Designing a minibinder for a pentapeptide repeat protein

How can a small helical protein grip a row of loops where exposed leucines and methionines lie among asparagines and charged side chains? It has to cover the greasy groups without stranding the polar ones away from water or a partner. This site, on a pentapeptide repeat-containing protein from Cyanophyceae, poses that problem to a 65-residue minibinder. All structures and binding effects here are computed, not measured.

Target sequence: MRFLFESDIISKLNLSLRGADLRNVDLRGAHLCGINLSGTNLGNANLNGADLSNADLRVVTLRGANLMLTNLSNANLSSANLGSANLMLTNLSNANLSKTHLRDADLSSAENWTEDQLSEARFCKTKLPEGCKLNPSRNCDEWQLDTLIE

Starting binder: MSKAFAKKIAKALARYKKKSDKEGGDADPKTKRRFDDVRRKAYEENAKDAGMTPEEVEAEVEKYM

Structure prediction before any mutation:
């Protein structure tokens, strides 16, 4: 599995993984810069320390995934489901979080964020980075969407 | 897990520790506790992922301080 993701085969052959089930995959420290994983199910995947800079993660499911220390700079996470994900110590520079679901997600000590960027996401019981002044439960009226989309 | 993964993680955690030590020195007690909790959790999670004890993770981190 890691060879397929690290060898550029997906990118060079323009392969689509939309709808693929990658739950529980071990991708710790993987070099996934620019990869297209849009629409995949990465629930409970271990991406600790991975490089996902410039990745296309639109509409991805990352529920419960471990993204600690992951580089998400310039990644597109629009409409992704990151419910309960561990995003501690991530690099969020220029990441697109439009309509991203962050219910119960942990963004403690995430780096290079802006309030404008984060304000585009949806929060309920979210641990926002230190110094962020947004309401971490702003979108709790929408919390059932995460449980229904499973 | 490879030595390369453990080294990459230790460098990242050292960078975080330097930043949090610098910023936490002037922080109120609640913010300081948040920094400490994040560091503890990160060391524990990375010890499990690398097949190491938390003490071994700390020792690796110290090499890059």
């Amino acid at each position: 599995m890691r060879f397929l993701f690290e060898s550029d085969i997906i990118s060079k052959l323009n392969l689509s993984l939309r709808g693929a089930d990658l739950r529980n995959v071990d991708l710790r420290g993987a070099h996934l810069c620019g990869i297209n994983l849009s629409g995949t199910n990465l629930g409970n995947a271990n991406l600790n320390g991975a490089d996902l800079s410039n990745a296309d993660l639109r509409v991805v499911t990352l529920r419960g995934a471990n993204l600690m220390l992951t580089n998400l700079s310039n990644a597109n996470l629009s409409s992704a489901n990151l419910g309960s994900a561990n995003l501690m110590l991530t690099n969020l520079s220029n990441a697109n979080l439009s309509k991203t679901h962050l219910r119960d997600a942990d963004l403690s000590s995430a780096e290079n964020w802006t309030e404008d960027q984060l304000s585009e996401a949806r929060f309920c019981k979210t641990k926002l980075p230190e110094g962020c002044k947004l309401n971490p439960s702003r979108n709790c009226d929408e919390w059932q969407l995460d449980t229904l989309i499973e | 897990m490879s030595k390369a993964f453990a080294k990459k993680i230790a460098k990242a955690l050292a960078r975080y520790k330097k930043k949090s030590d610098k910023e936490g020195g002037d922080a109120d007690p609640k913010t300081k506790r948040r920094f400490d909790d994040v560091r503890r959790k990160a060391y524990e999670e990375n010890a499990k992922d690398a097949g190491m004890t938390p003490e071994e993770v700390e020792a690796e981190v110290e090499k890059y301080m």

Binder helices 1 and 2 face the site. Each variant is made from and compared with the baseline, the best design so far, and its mutations are kept only if it becomes the new baseline.

What does A50Y, in helix 2, do?

Result: It is predicted to boost binding greatly and becomes the baseline. Ala50 has no lasting contact, whereas Tyr50 lies against target Arg28, plausibly because aromatic rings pair well with arginine's flat, charged end. The binder also shifts: its Phe5 leaves target Arg28 and Gly29 for Gly49 and Leu69, and its Arg15 gains a salt bridge to target Glu111.

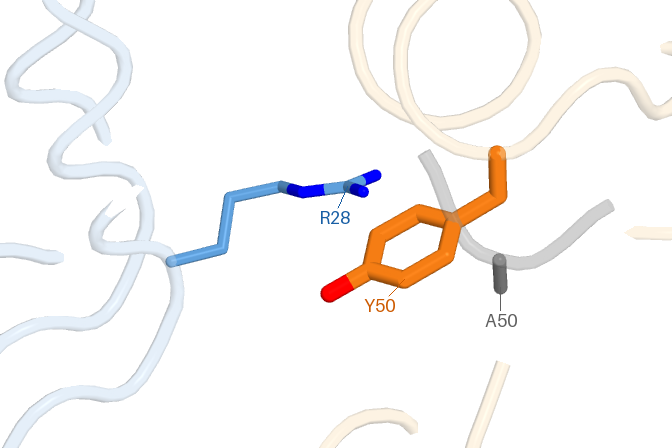
A50Y beside target Arg28, with the old side chain gray, the new one orange and the target blue. The close-ups each come from a single predicted structure, whose polar contacts are dashed; some don't hold up in repeat predictions, and the text doesn't count them.

How does K41Q/E45Q, in helix 2, fare?

Result: The pair is predicted to diminish binding sharply. The glutamines keep the old contacts, with target Met88 and Met68 respectively, but the binder moves and its Phe5 loses its packing. The removed charges may help position the helices.

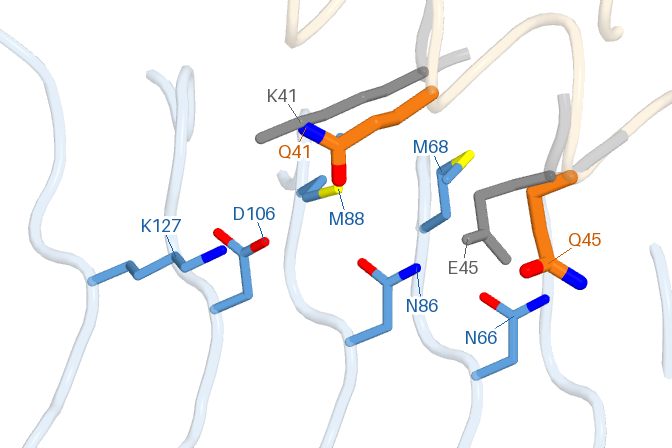
K41Q/E45Q near target Met68, Met88, Asp106 and Lys127.

What about D49L, also in helix 2?

Result: This mutation is predicted to diminish binding greatly. Asp49 hydrogen-bonds to target Asn46, Asn48 and Asn66. Leucine keeps the backbone bond to target Arg28 and touches Asn48, but its side chain cannot hydrogen-bond, which probably explains the loss.

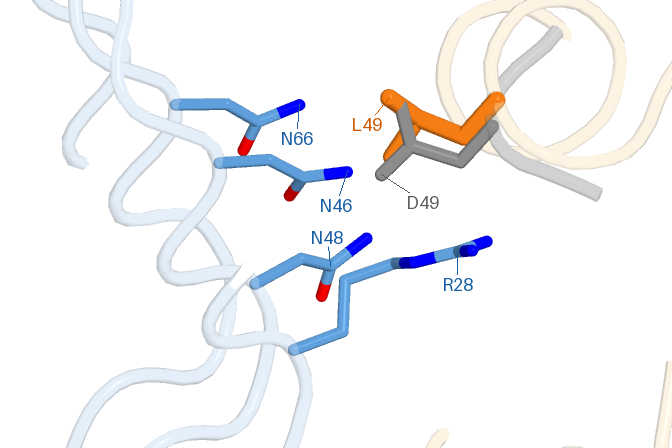
D49L among target Arg28, Asn46, Asn48 and Asn66.

What follows when F5Y adds a hydroxyl in helix 1?

Result: The addition is predicted to diminish binding. Phe5 rests on target Asn48, Gly49 and Leu69. Tyrosine keeps Leu69 and hydrogen-bonds to Asn48 but leaves Gly49, while binder Tyr50 loses target Arg28. The new bond apparently does not repay the lost packing.

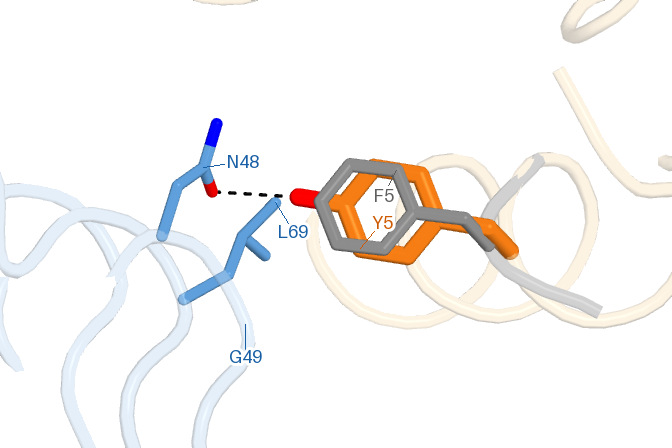
F5Y with target Asn48, Gly49 and Leu69.

How does D28A/E45Q compare?

Result: It is predicted to leave binding about the same, so the baseline stands. Binder position 28, in a loop, has no regular target contact either way. Gln45 still touches target Met68 and adds Asn66. This tolerance suggests that K41Q was the costlier half of the earlier pair.

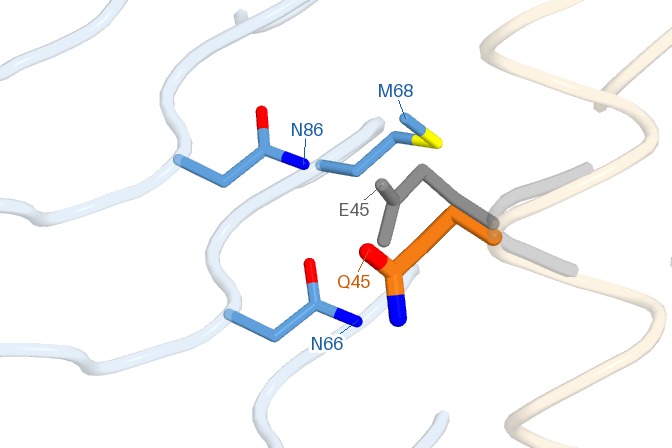
E45Q with target Asn66, Met68 and Asn86.

What happens with F5M/R34Q, one mutation in each contacting helix?

Result: Together they are predicted to diminish binding severely. They remove the Phe5 ring and the arginine that meets target Glu130, and the binder can no longer be placed reliably. Neither mutation can be singled out.

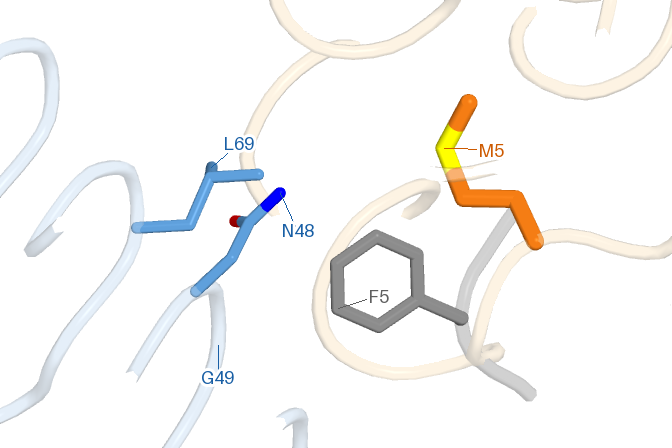
F5M overlaid on the baseline pose, near target Asn48, Gly49 and Leu69.

And with F5M/V38T?

Result: This variant is predicted to diminish binding greatly. In helix 2, Thr38 preserves valine's contacts with target Leu89 and Ser109 and adds a hydrogen bond to the serine. Met5 holds no steady contact, making the missing ring a likely but unproven cause.

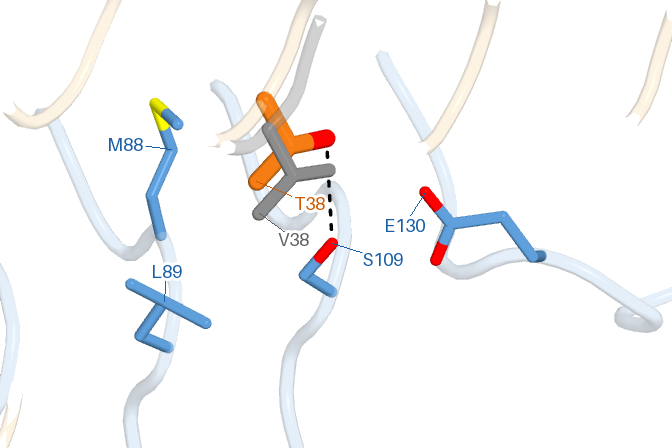
V38T with target Met88, Leu89, Ser109 and Glu130.

What is the effect of A42F, in helix 2?

Result: It is predicted to diminish binding sharply. Ala42 only grazes target Met68 and Leu89. Phenylalanine presses on both and on Leu69, but binder Val38 loses Leu89. Although its chemistry suits this greasy patch, the ring may crowd its neighbors.

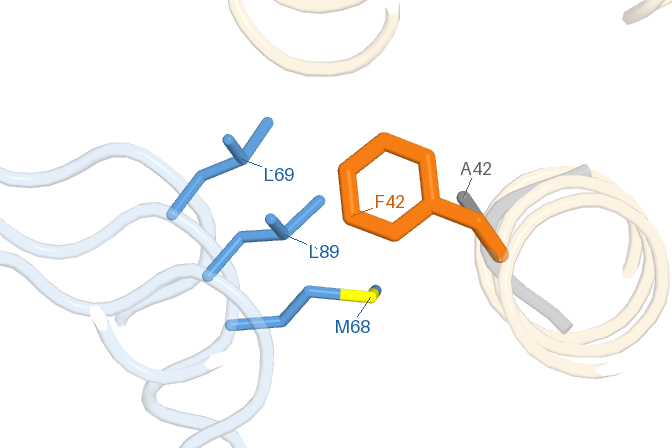
A42F with target Met68, Leu69 and Leu89.

Where does V38S/D49L leave the design?

Result: The combination is predicted to diminish binding greatly, and no dependable bound arrangement emerges. D49L is already costly alone, so any added harm from putting small, polar serine opposite target Leu89 is unknown.

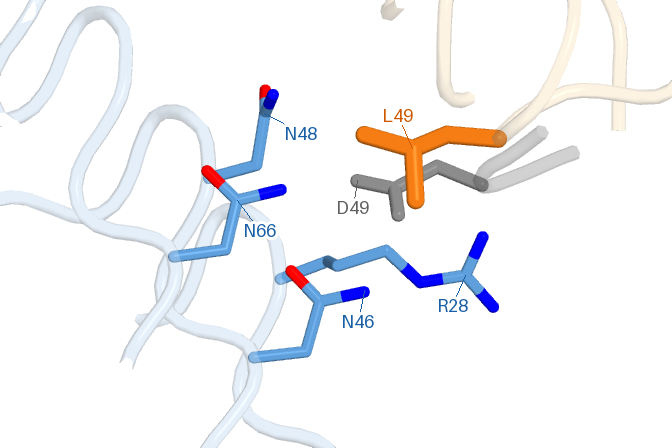
D49L with target Arg28, Asn46, Asn48 and Asn66.

What comes of I9M/E45Q?

Result: These mutations are predicted to diminish binding steeply. In helix 1, Ile9 brushes target Leu69, while Met9 finds no stable partner. Binder Phe5 also loses Leu69, though Gln45 keeps target Met68. Since E45Q was tolerated alongside D28A, suspicion falls on I9M.

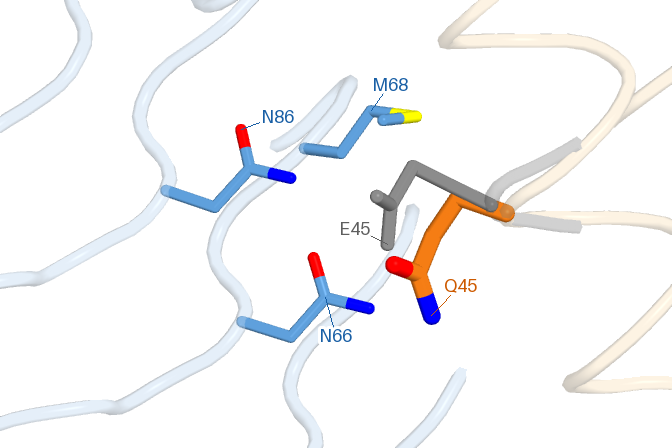
E45Q beside target Asn66, Met68 and Asn86.

How does K41Y perform?

Result: Tyrosine here is predicted to diminish binding greatly. Both side chains touch target Met88, and the mutation removes a like charge near target Lys127, so these contacts do not explain the loss. Lys41 pairs with target Asp106 in the starting design, hinting that its charge may still be useful.

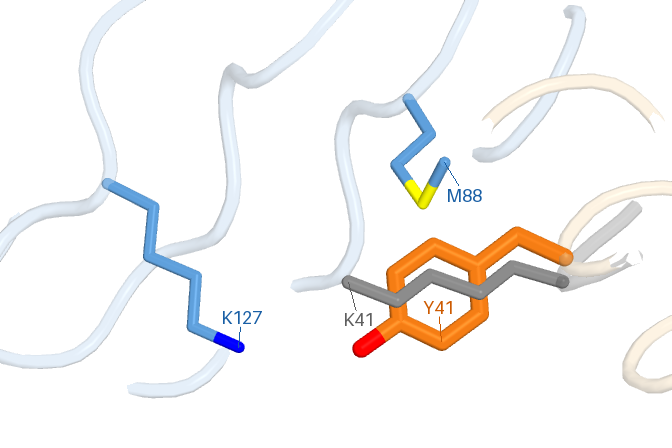
K41Y with target Met88 and Lys127.

What if F5V puts a smaller hydrophobic group in helix 1?

Result: The swap is predicted to diminish binding. Of phenylalanine's target partners, valine keeps Asn48 but loses Gly49 and Leu69. Binder Ile9 now meets Leu69, seemingly too little to make up for the ring's reach.

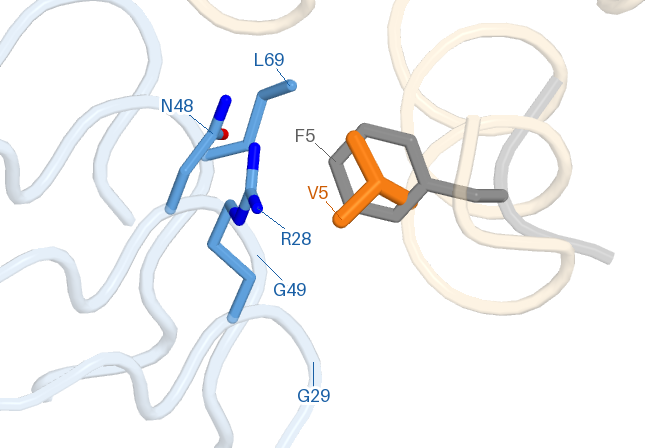
F5V with target Arg28, Gly29, Asn48, Gly49 and Leu69.

What does F5Q/Y50F do?

Result: It is predicted to diminish binding sharply. The binder shifts, Gln5 trades the ring's packing for a hydrogen bond to the backbone of target Arg28, and Phe50 only skims that arginine, on which Tyr50 rested. Either mutation could contribute.

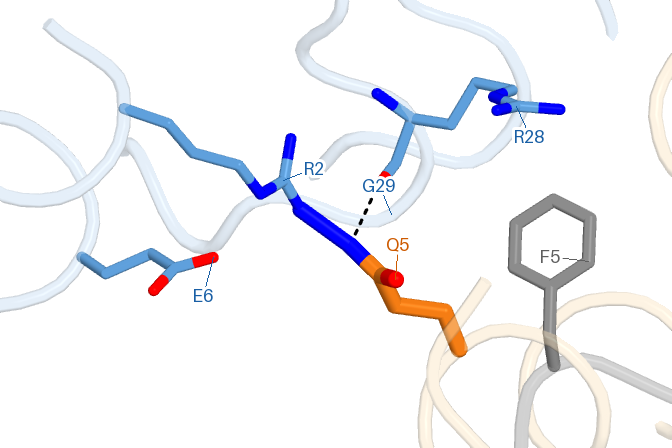
F5Q with the old binder overlaid on the new pose, near target Arg2, Glu6, Arg28 and Gly29.

How does the interface respond to V38K?

Result: Lysine is predicted to diminish binding severely, leaving the binder's placement uncertain. Valine sits against target Leu89 and Ser109, where a long, charged side chain probably fits poorly.

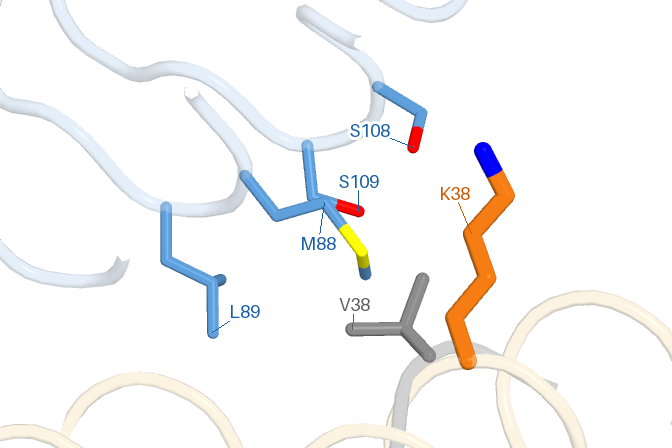
V38K with target Met88, Leu89, Ser108 and Ser109.

What about A12P/R34I?

Result: This pair is predicted to diminish binding greatly, with no trustworthy pose. In the baseline, Ala12 touches target Leu89 and Arg34 touches target Glu130. Proline may distort helix 1, and isoleucine cannot attract glutamate, but their effects are not separated.

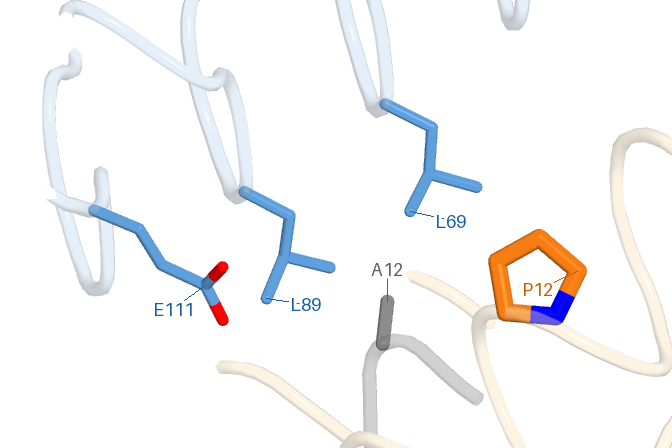
A12P with target Leu69, Leu89 and Glu111.

How does Y50W/E62K fare?

Result: It is predicted to boost binding, and both mutations enter the baseline. Trp50 lies on target Arg28 as tyrosine did, while position 62, in helix 3, has no steady target contact before or after. Binder Lys8 and Tyr16 gain packing on target Gly49 and Leu89, respectively. The broader ring may cover arginine better, but the charge reversal could also contribute.

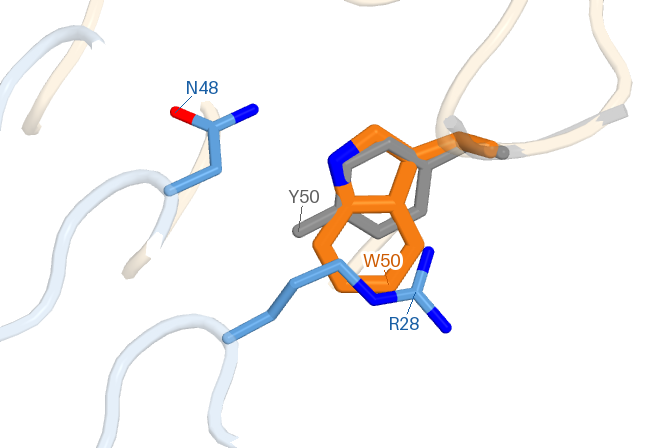
Y50W with target Arg28 and Asn48.

What happens with F5N?

Result: Asparagine is predicted to diminish binding greatly, and the binder has no well-defined position. A short, polar side chain presumably cannot replace the ring across target Asn48, Gly49 and Leu69.

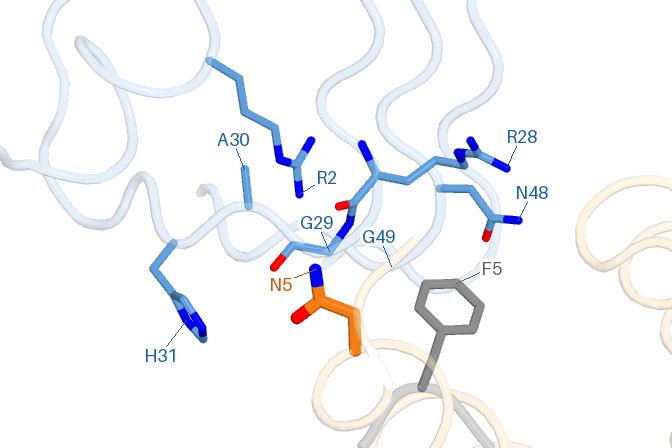
F5N overlaid on the baseline pose, near target Arg28, Gly29, Asn48 and Gly49.

The best design overall carries A50W/E62K relative to the start. It is predicted to bind far better, with a confidently modelled interface.

Final binder: MSKAFAKKIAKALARYKKKSDKEGGDADPKTKRRFDDVRRKAYEENAKDWGMTPEEVEAEVKKYM

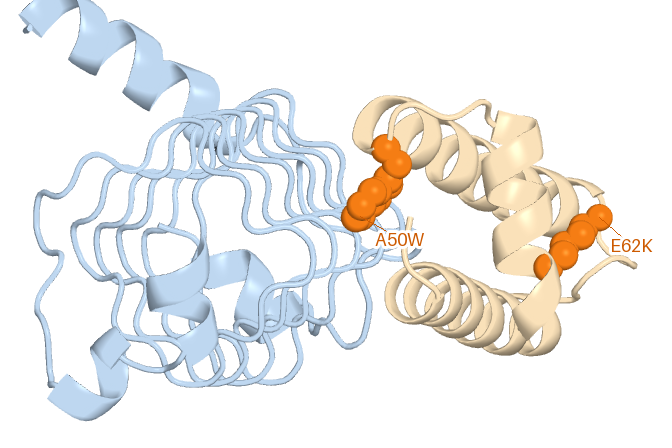
The final complex, with the target pale blue, the binder pale orange and side chains that differ from the start as orange spheres.

The predictions favor a large aromatic side chain at binder position 50 against target Arg28, phenylalanine at 5 across target Asn48, Gly49 and Leu69, and aspartate at 49 to hydrogen-bond with the target's asparagines. Near target Met88 and Leu89, they favor compact Val38, small Ala42 and Lys41, although the lysine's advantage is not fully explained. Binder Arg15 and Arg34 form salt bridges with target Glu111 and Glu130, but neither is tested alone. The charges at binder positions 28 and 45 appear dispensable.

The predictions argue against replacing Phe5 or Lys41, and against leucine at 49, lysine at 38 or bulk at 42. In these models, an extra hydrogen bond or hydrophobic contact is a poor trade when it disturbs the packing already in place.